Mutating an antibody Fv against a PhoU domain-containing protein

A lone tyrosine near the end of the chain was the only aromatic residue in a largely helical site made up of leucines and polar or charged side chains. The site belonged to the target, a PhoU domain-containing protein from a marine sediment metagenome. Every structure and outcome described here was predicted, and none came from a binding measurement.

Target sequence: MAGNTRGKLKEHLEGIHRNFDWVLDHVSKSLTLIDDKKPDLSEALLSLGQAVEELDKLTKEIYLKI

Starting antibody Fv: VH: QVQLVQSGAEVKKPGSSVKVSCKASGYAFSVYVTSWVRQAPGQGLEWIGGILEKLGIVNYNAKFQGRVTITVDKSTTTAYMELSSLRSEDTAVYFCARDPSLATPSDLDVWGQGTTVTVSS VL: DIQMTQSPSSLSASVGDRVTITCKASQSIDIDLAWYQQKPGKAPKFLISAAAFLASGVPDRFSGSGSGTDFTLTISSLQPEDFATYFCQQYDSLPLTFGQGTKLEIK

The predicted pose of the binder on its target:
Amino acid sequence: MAGNTRGKLKEHLEGIHRNFDWVLDHVSKSLTLIDDKKPDLSEALLSLGQAVEELDKLTKEIYLKI
Amino acid sequence: QVQLVQSGAEVKKPGSSVKVSCKASGYAFSVYVTSWVRQAPGQGLEWIGGILEKLGIVNYNAKFQGRVTITVDKSTTTAYMELSSLRSEDTAVYFCARDPSLATPSDLDVWGQGTTVTVSS
Amino acid sequence: DIQMTQSPSSLSASVGDRVTITCKASQSIDIDLAWYQQKPGKAPKFLISAAAFLASGVPDRFSGSGSGTDFTLTISSLQPEDFATYFCQQYDSLPLTFGQGTKLEIK
């Protein structure tokens, strides 16, 4: 892969990772705000956060291959 | 500022128990795993277990199963690790550490200062 | 349990040297590997997650690489503050396990 293209691709993957970090930050703040008051909503939000963690792992795996 | 502050050093006799505390501040304590890791003098690091308060999930290293209890006081954002039936080989520095994963123990990005536990006759 | 084996157990180096420390897992751990730095009397300091992703505030002379079973930590130009013990840790499966450590000493 050409060096300039590889560098640009790495920049976009870094951006994807940062966006997933921001999502996870919002998930954790939402879980704190709910506390024990809405257990079904907490479970749903935690499931969302777990799915985002898996997508972020995939992002990191792609990043390390290029 | 994210911080973990642990209780002071303990000297214990064999057969007794020790309970180490870990006060968290500066982050959403209940939604992150808190792990406990120990280090015997001149030795490496050994994971004891971890707790995720929000889901009531506790995982223990099988080596310590039956002797260790990890708990949380949510109102004081404090984690506790209690190790019973102490032996001389339990002499170590005990650390608590924050895990950034929402569900599964992973890397440990913030560490407490450590608590020295000495078990001697 | 996944065994983590570091090489070497200790090494001596001079300021400015390039240093490489290796970590081998007893089975594939994908990229689920972290590196820590520990100075005497102190808690470990988090350096790297996911084999190669530097923690915030870690100098770029530190780098990590690898996937599967074989991983390396490299310090490109050793500084006086880098003399410490380094640990790898897998988080692919429970229990979390650490390498035995690599002590980096001043020559």

HC and LC mark residues of the binder's heavy and light chains, numbered sequentially along each chain rather than by an antibody scheme. In the starting model, the HC loops met the target from Ser28 to Glu53, while the LC loops covered the stretch from Lys57 to Leu64. Each variant was built on, and compared with, the best design so far.

The first mutation, HC Lys54Tyr, replaced a CDR-H2 lysine that hydrogen bonded to the backbone of target Leu31 and Asp35. The variant ranked about the same and was set aside. The tyrosine rested against target Asp36 and Ser42, so its packing may have made up for the lost hydrogen bonds.

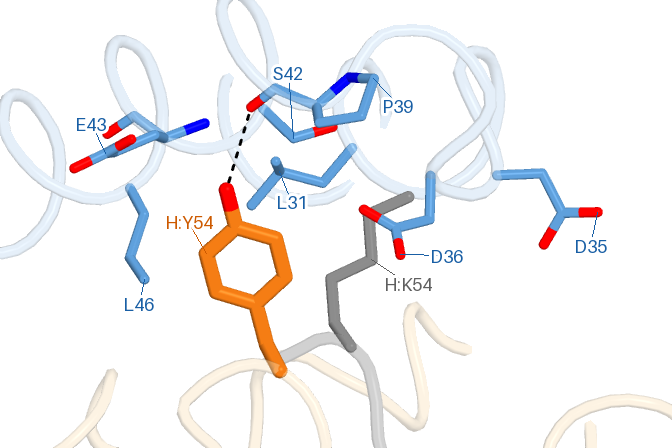
HC Lys54Tyr, with the old side chain in gray, the new one in orange and target residues including Leu31, Asp35, Asp36 and Ser42 in blue. Throughout, dashed lines are the polar contacts of just the one model drawn; the text goes by what most predictions agree on, which may be fewer bonds.

LC Ile31Trp enlarged a CDR-L1 residue that lay against target Lys60, Glu61 and Leu64. Predicted affinity decreased, and the isoleucine stayed. The tryptophan could not be placed reliably in the model, so it is only a guess that its ring was too bulky for the space.

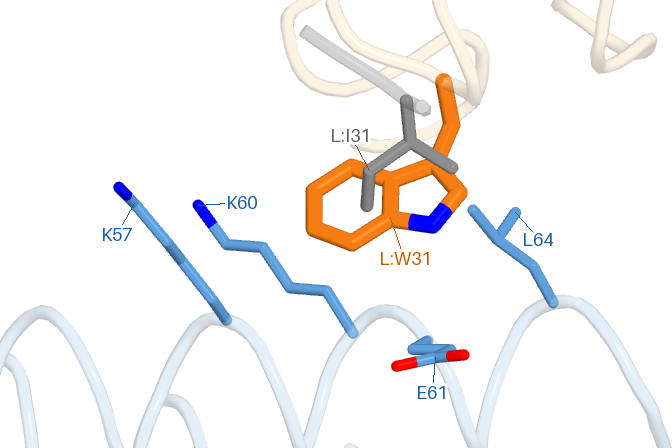
LC Ile31Trp beside target Lys57, Lys60, Glu61 and Leu64.

In CDR-H3, HC Ser101Asn changed a serine that hydrogen bonded to target Glu53. The ranking hardly moved, and the mutation was not kept. Asparagine remained in contact with the glutamate without that bond, which suggests the bond was dispensable.

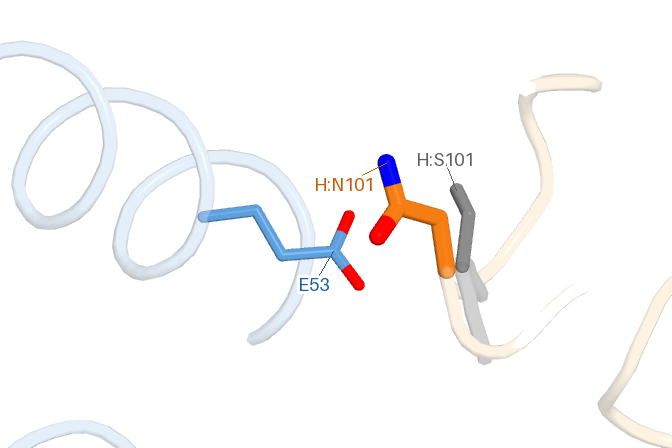
HC Ser101Asn beside target Glu53.

LC Phe53Trp altered the CDR-L2 ring that sat against target Lys60, Tyr63 and Leu64. Predicted affinity was essentially unchanged, so phenylalanine remained. Tryptophan still met target Lys60 and Tyr63, reached Glu14 and hydrogen bonded to His17, but left Leu64. LC Ala50 also settled against target Lys60. The wider reach may simply have offset the lost leucine contact.

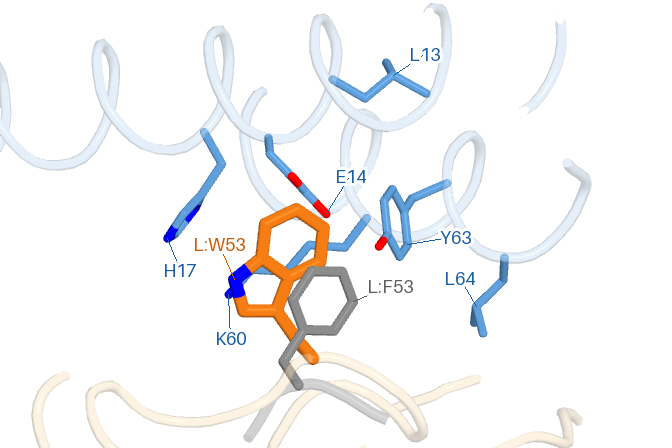
LC Phe53Trp with target Glu14, His17, Lys60, Tyr63 and Leu64.

HC Val31Gly removed a CDR-H1 side chain that contacted target Ser28 and Leu31. This variant ranked worse and was dropped. Glycine only grazed the surface, and the hydrogen bonds from HC Tyr32 to target Ser28 and from HC Ser101 to target Glu53 disappeared. New contacts, including a salt bridge from HC Lys54 to target Asp36, did not compensate. Valine probably supplied both packing and a steadier loop than flexible glycine could.

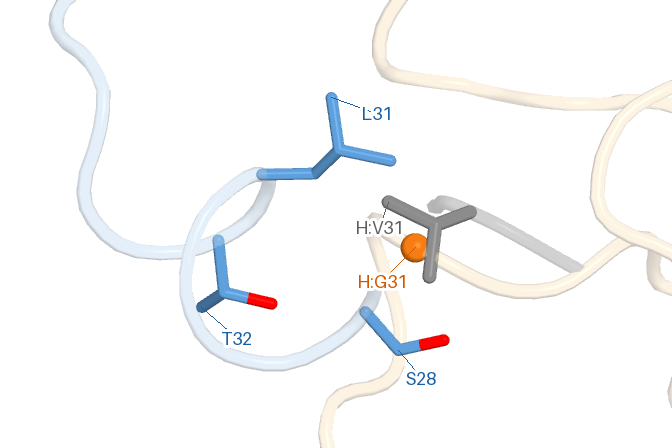
HC Val31Gly near target Ser28, Leu31 and Thr32.

LC Asp30Asn neutralized a CDR-L1 aspartate that formed a salt bridge with target Lys57 but also lay near the negative charge of target Glu61. The result was a tie, and the aspartate stayed. Asparagine made little contact with either residue. Removing an attraction and a repulsion together plausibly left the balance where it was.

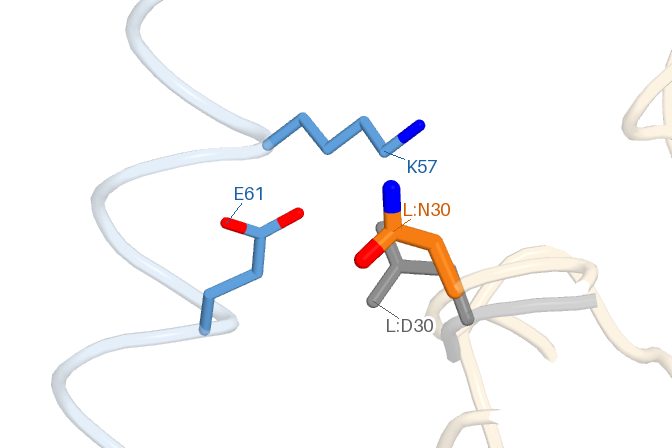
LC Asp30Asn near target Lys57 and Glu61.

HC Ala103His put a ring in place of the CDR-H3 methyl group that touched target Gln50. Predicted affinity held level, and the mutation was left behind. Histidine kept that contact and added a hydrogen bond to target Glu53. Polar groups must shed water to bond with each other, a cost that may have cancelled the gain.

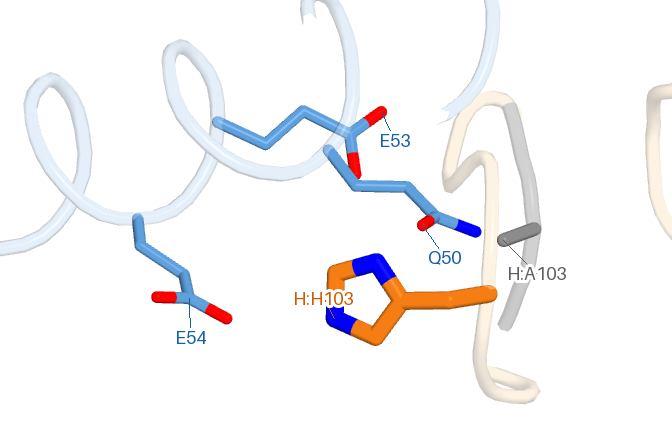
HC Ala103His with target Gln50, Glu53 and Glu54.

LC Asp30Trp returned to the aspartate that paired with target Lys57 close to Glu61. The variant ranked alongside the starting design, which remained the best design so far. Tryptophan spread over target Lys57, Leu58 and Glu61 and hydrogen bonded to the glutamate, while HC Lys54 gained contacts elsewhere. With aspartate, asparagine and tryptophan all faring alike, this position appeared tolerant of both size and charge.

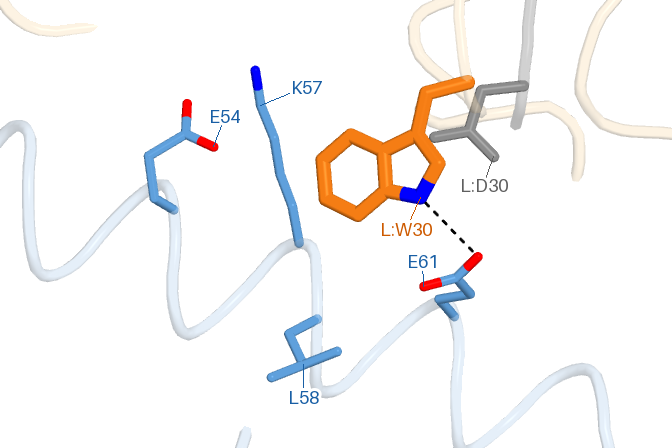
LC Asp30Trp with target Glu54, Lys57, Leu58 and Glu61.

LC Ala51Ile lengthened a CDR-L2 residue that had no consistent contact with the target. Predicted affinity increased, and this variant became the best design so far. Isoleucine reached target Leu64, and LC Ile31 gained a contact with target Lys57. The branched side chain probably extended the nonpolar cover that LC Ile31 and Phe53 already gave the leucine, without giving up an existing interaction.

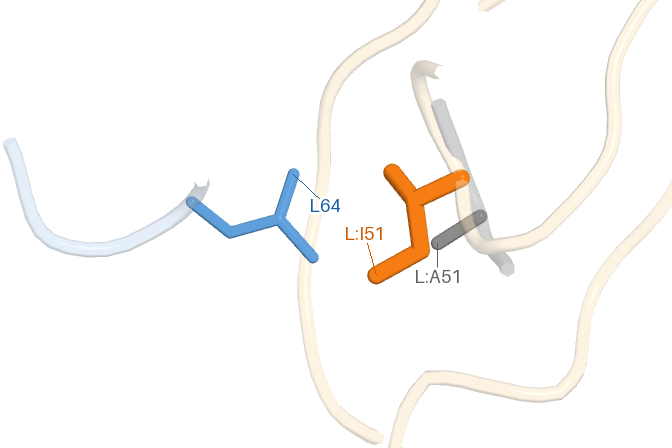
LC Ala51Ile beside target Leu64.

The next variant combined HC Ala28Leu, HC Leu55Arg and HC Ser101Lys. The CDR-H1 alanine had only brushed target Ser28 and Thr32, the CDR-H2 leucine had rested on target Leu46, and the CDR-H3 serine had hydrogen bonded to target Glu53. The combination ranked better, and all three mutations were carried forward.

HC Leu28 now met target Leu31, and HC Lys101 lay along target Glu53. HC Arg55 kept the contact with target Leu46 while forming a salt bridge with Glu43 and a hydrogen bond to Gln50. HC Thr104 also gained a hydrogen bond to that glutamine. Arginine's nonpolar stem and charged tip seem suited to a leucine flanked by polar residues, but no variant isolated these mutations, so the gain belonged to the set.

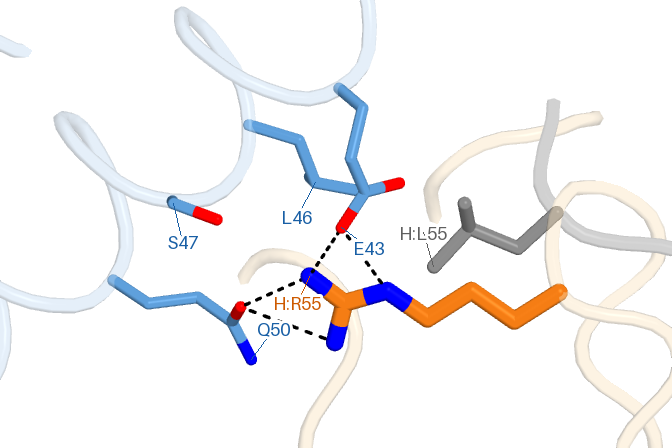
HC Leu55Arg with target Glu43, Leu46, Ser47 and Gln50.

LC Phe53Ile exchanged the ring lying against target Lys60, Tyr63 and Leu64 for a branched aliphatic group. Predicted affinity decreased sharply, and phenylalanine was retained. Isoleucine reached only the tyrosine, and HC contacts shifted too, with HC Arg55 losing its hydrogen bond to target Gln50. Since tryptophan had been tolerated, the position seemed to need a broad aromatic face, with hydrophobicity alone falling short.

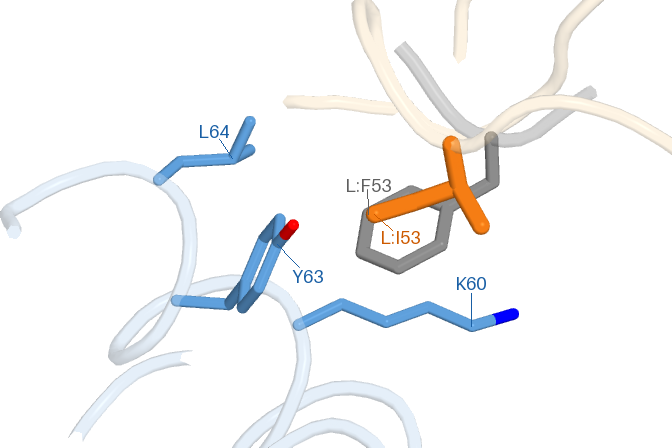
LC Phe53Ile beside target Lys60, Tyr63 and Leu64.

HC Pro100Lys replaced a CDR-H3 proline that made only glancing contact with target Glu53. The variant ranked better and took over as the best design so far. The new lysine's own surroundings did not explain this, since it sat near another positive charge, target Lys60. Elsewhere, HC Lys101 traded its contact with target Glu53 for a salt bridge with Glu54, HC Lys54 settled against target Ser42 and Leu46, and HC Val31 left target Leu31. Proline restricts the backbone, so its removal may have let the loop adopt a better fit.

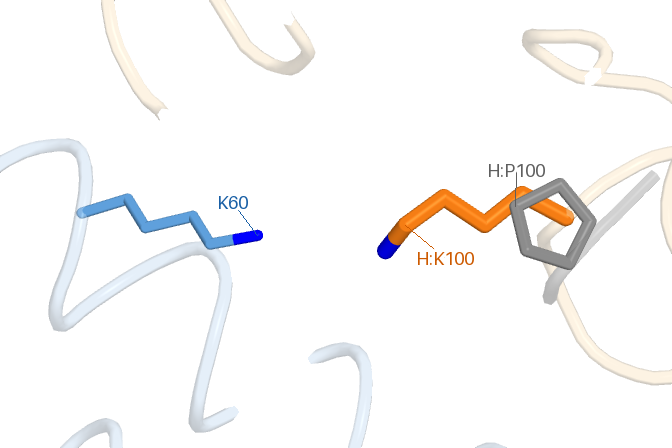
HC Pro100Lys near target Lys60.

LC Ala50Gly deleted a CDR-L2 methyl group at the fringe of target Lys60 and Leu64. There was no appreciable change in rank, and alanine stayed. Glycine skimmed only the leucine, suggesting that the methyl had contributed little. Contacts came and went elsewhere, and HC Arg55 let go of target Leu46 and Gln50 at no evident net cost.

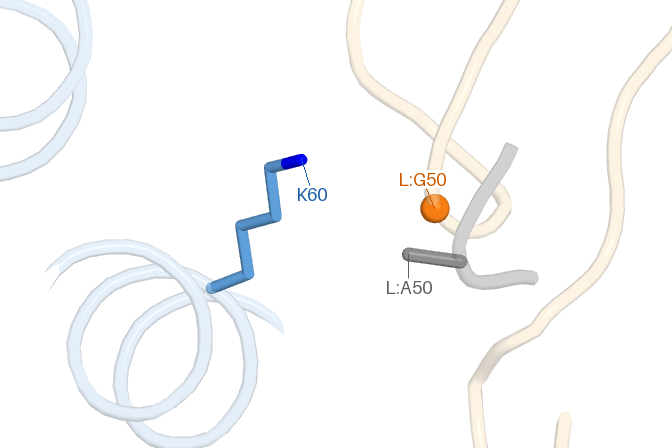
LC Ala50Gly near target Lys60.

HC Lys54Leu changed the lysine that by now hydrogen bonded to target Ser42 and lay against both it and Leu46. The variant ranked worse, so the lysine was kept. Leucine made only faint contact with target Glu43 and Leu46, HC Glu53 ended up near the like charge of target Asp36, and HC Lys101 lost its salt bridge. Tyrosine had been tolerated here in the starting design, so reach and a polar tip may have mattered more than the positive charge itself.

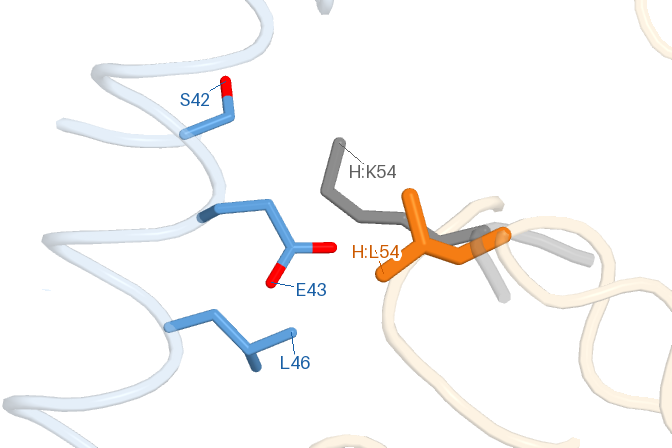
HC Lys54Leu with target Ser42, Glu43 and Leu46.

LC Ile51Met put an unbranched side chain in place of the isoleucine resting on target Leu64. A large decrease in predicted affinity followed, and isoleucine remained. Methionine scarcely engaged the leucine, and across the interface HC Lys54 lost its hold on target Ser42. As alanine had also ranked below isoleucine, a fairly large and conformationally restricted side chain probably fitted best, although the local contacts do not fully explain the size of the drop.

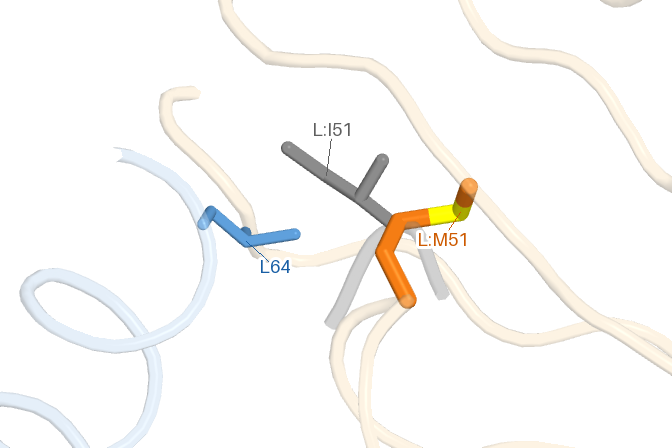
LC Ile51Met beside target Leu64.

The best design overall carried LC Ala51Ile together with HC Ala28Leu, Leu55Arg, Pro100Lys and Ser101Lys. It ranked far better than the starting design, and its interface was predicted with confidence.

Final design: VH: QVQLVQSGAEVKKPGSSVKVSCKASGYLFSVYVTSWVRQAPGQGLEWIGGILEKRGIVNYNAKFQGRVTITVDKSTTTAYMELSSLRSEDTAVYFCARDKKLATPSDLDVWGQGTTVTVSS VL: DIQMTQSPSSLSASVGDRVTITCKASQSIDIDLAWYQQKPGKAPKFLISAIAFLASGVPDRFSGSGSGTDFTLTISSLQPEDFATYFCQQYDSLPLTFGQGTKLEIK

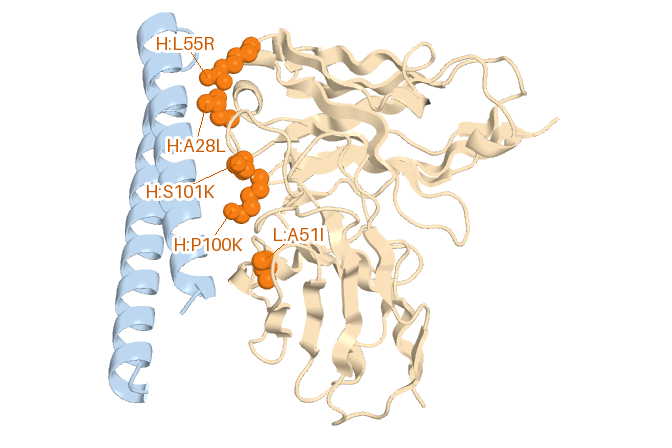
The whole final complex, with the target in pale blue, the binder in pale orange and the side chains that differ from the start as orange spheres.

For this target, the predictions favored closely fitted nonpolar side chains around Lys60, Tyr63 and Leu64: an aromatic ring at LC 53 and isoleucines at LC 31 and LC 51. Beside them, LC Asp30 and Asp32 paired with target Lys57, although LC 30 accepted quite different residues.

Along the target stretch from Ser42 to Glu54, they favored long side chains with polar or positive tips, as in HC Lys54, Arg55 and Lys101, along with lysine over proline at HC 100. HC Leu102 lay against target Leu46, Gly49 and Glu53 in both the starting and final models, while HC Leu28 and Val31 supplied further nonpolar contact. The changes to avoid, by these predictions, were above all isoleucine at LC 53 and methionine at LC 51, followed by tryptophan at LC 31, glycine at HC 31 and leucine at HC 54.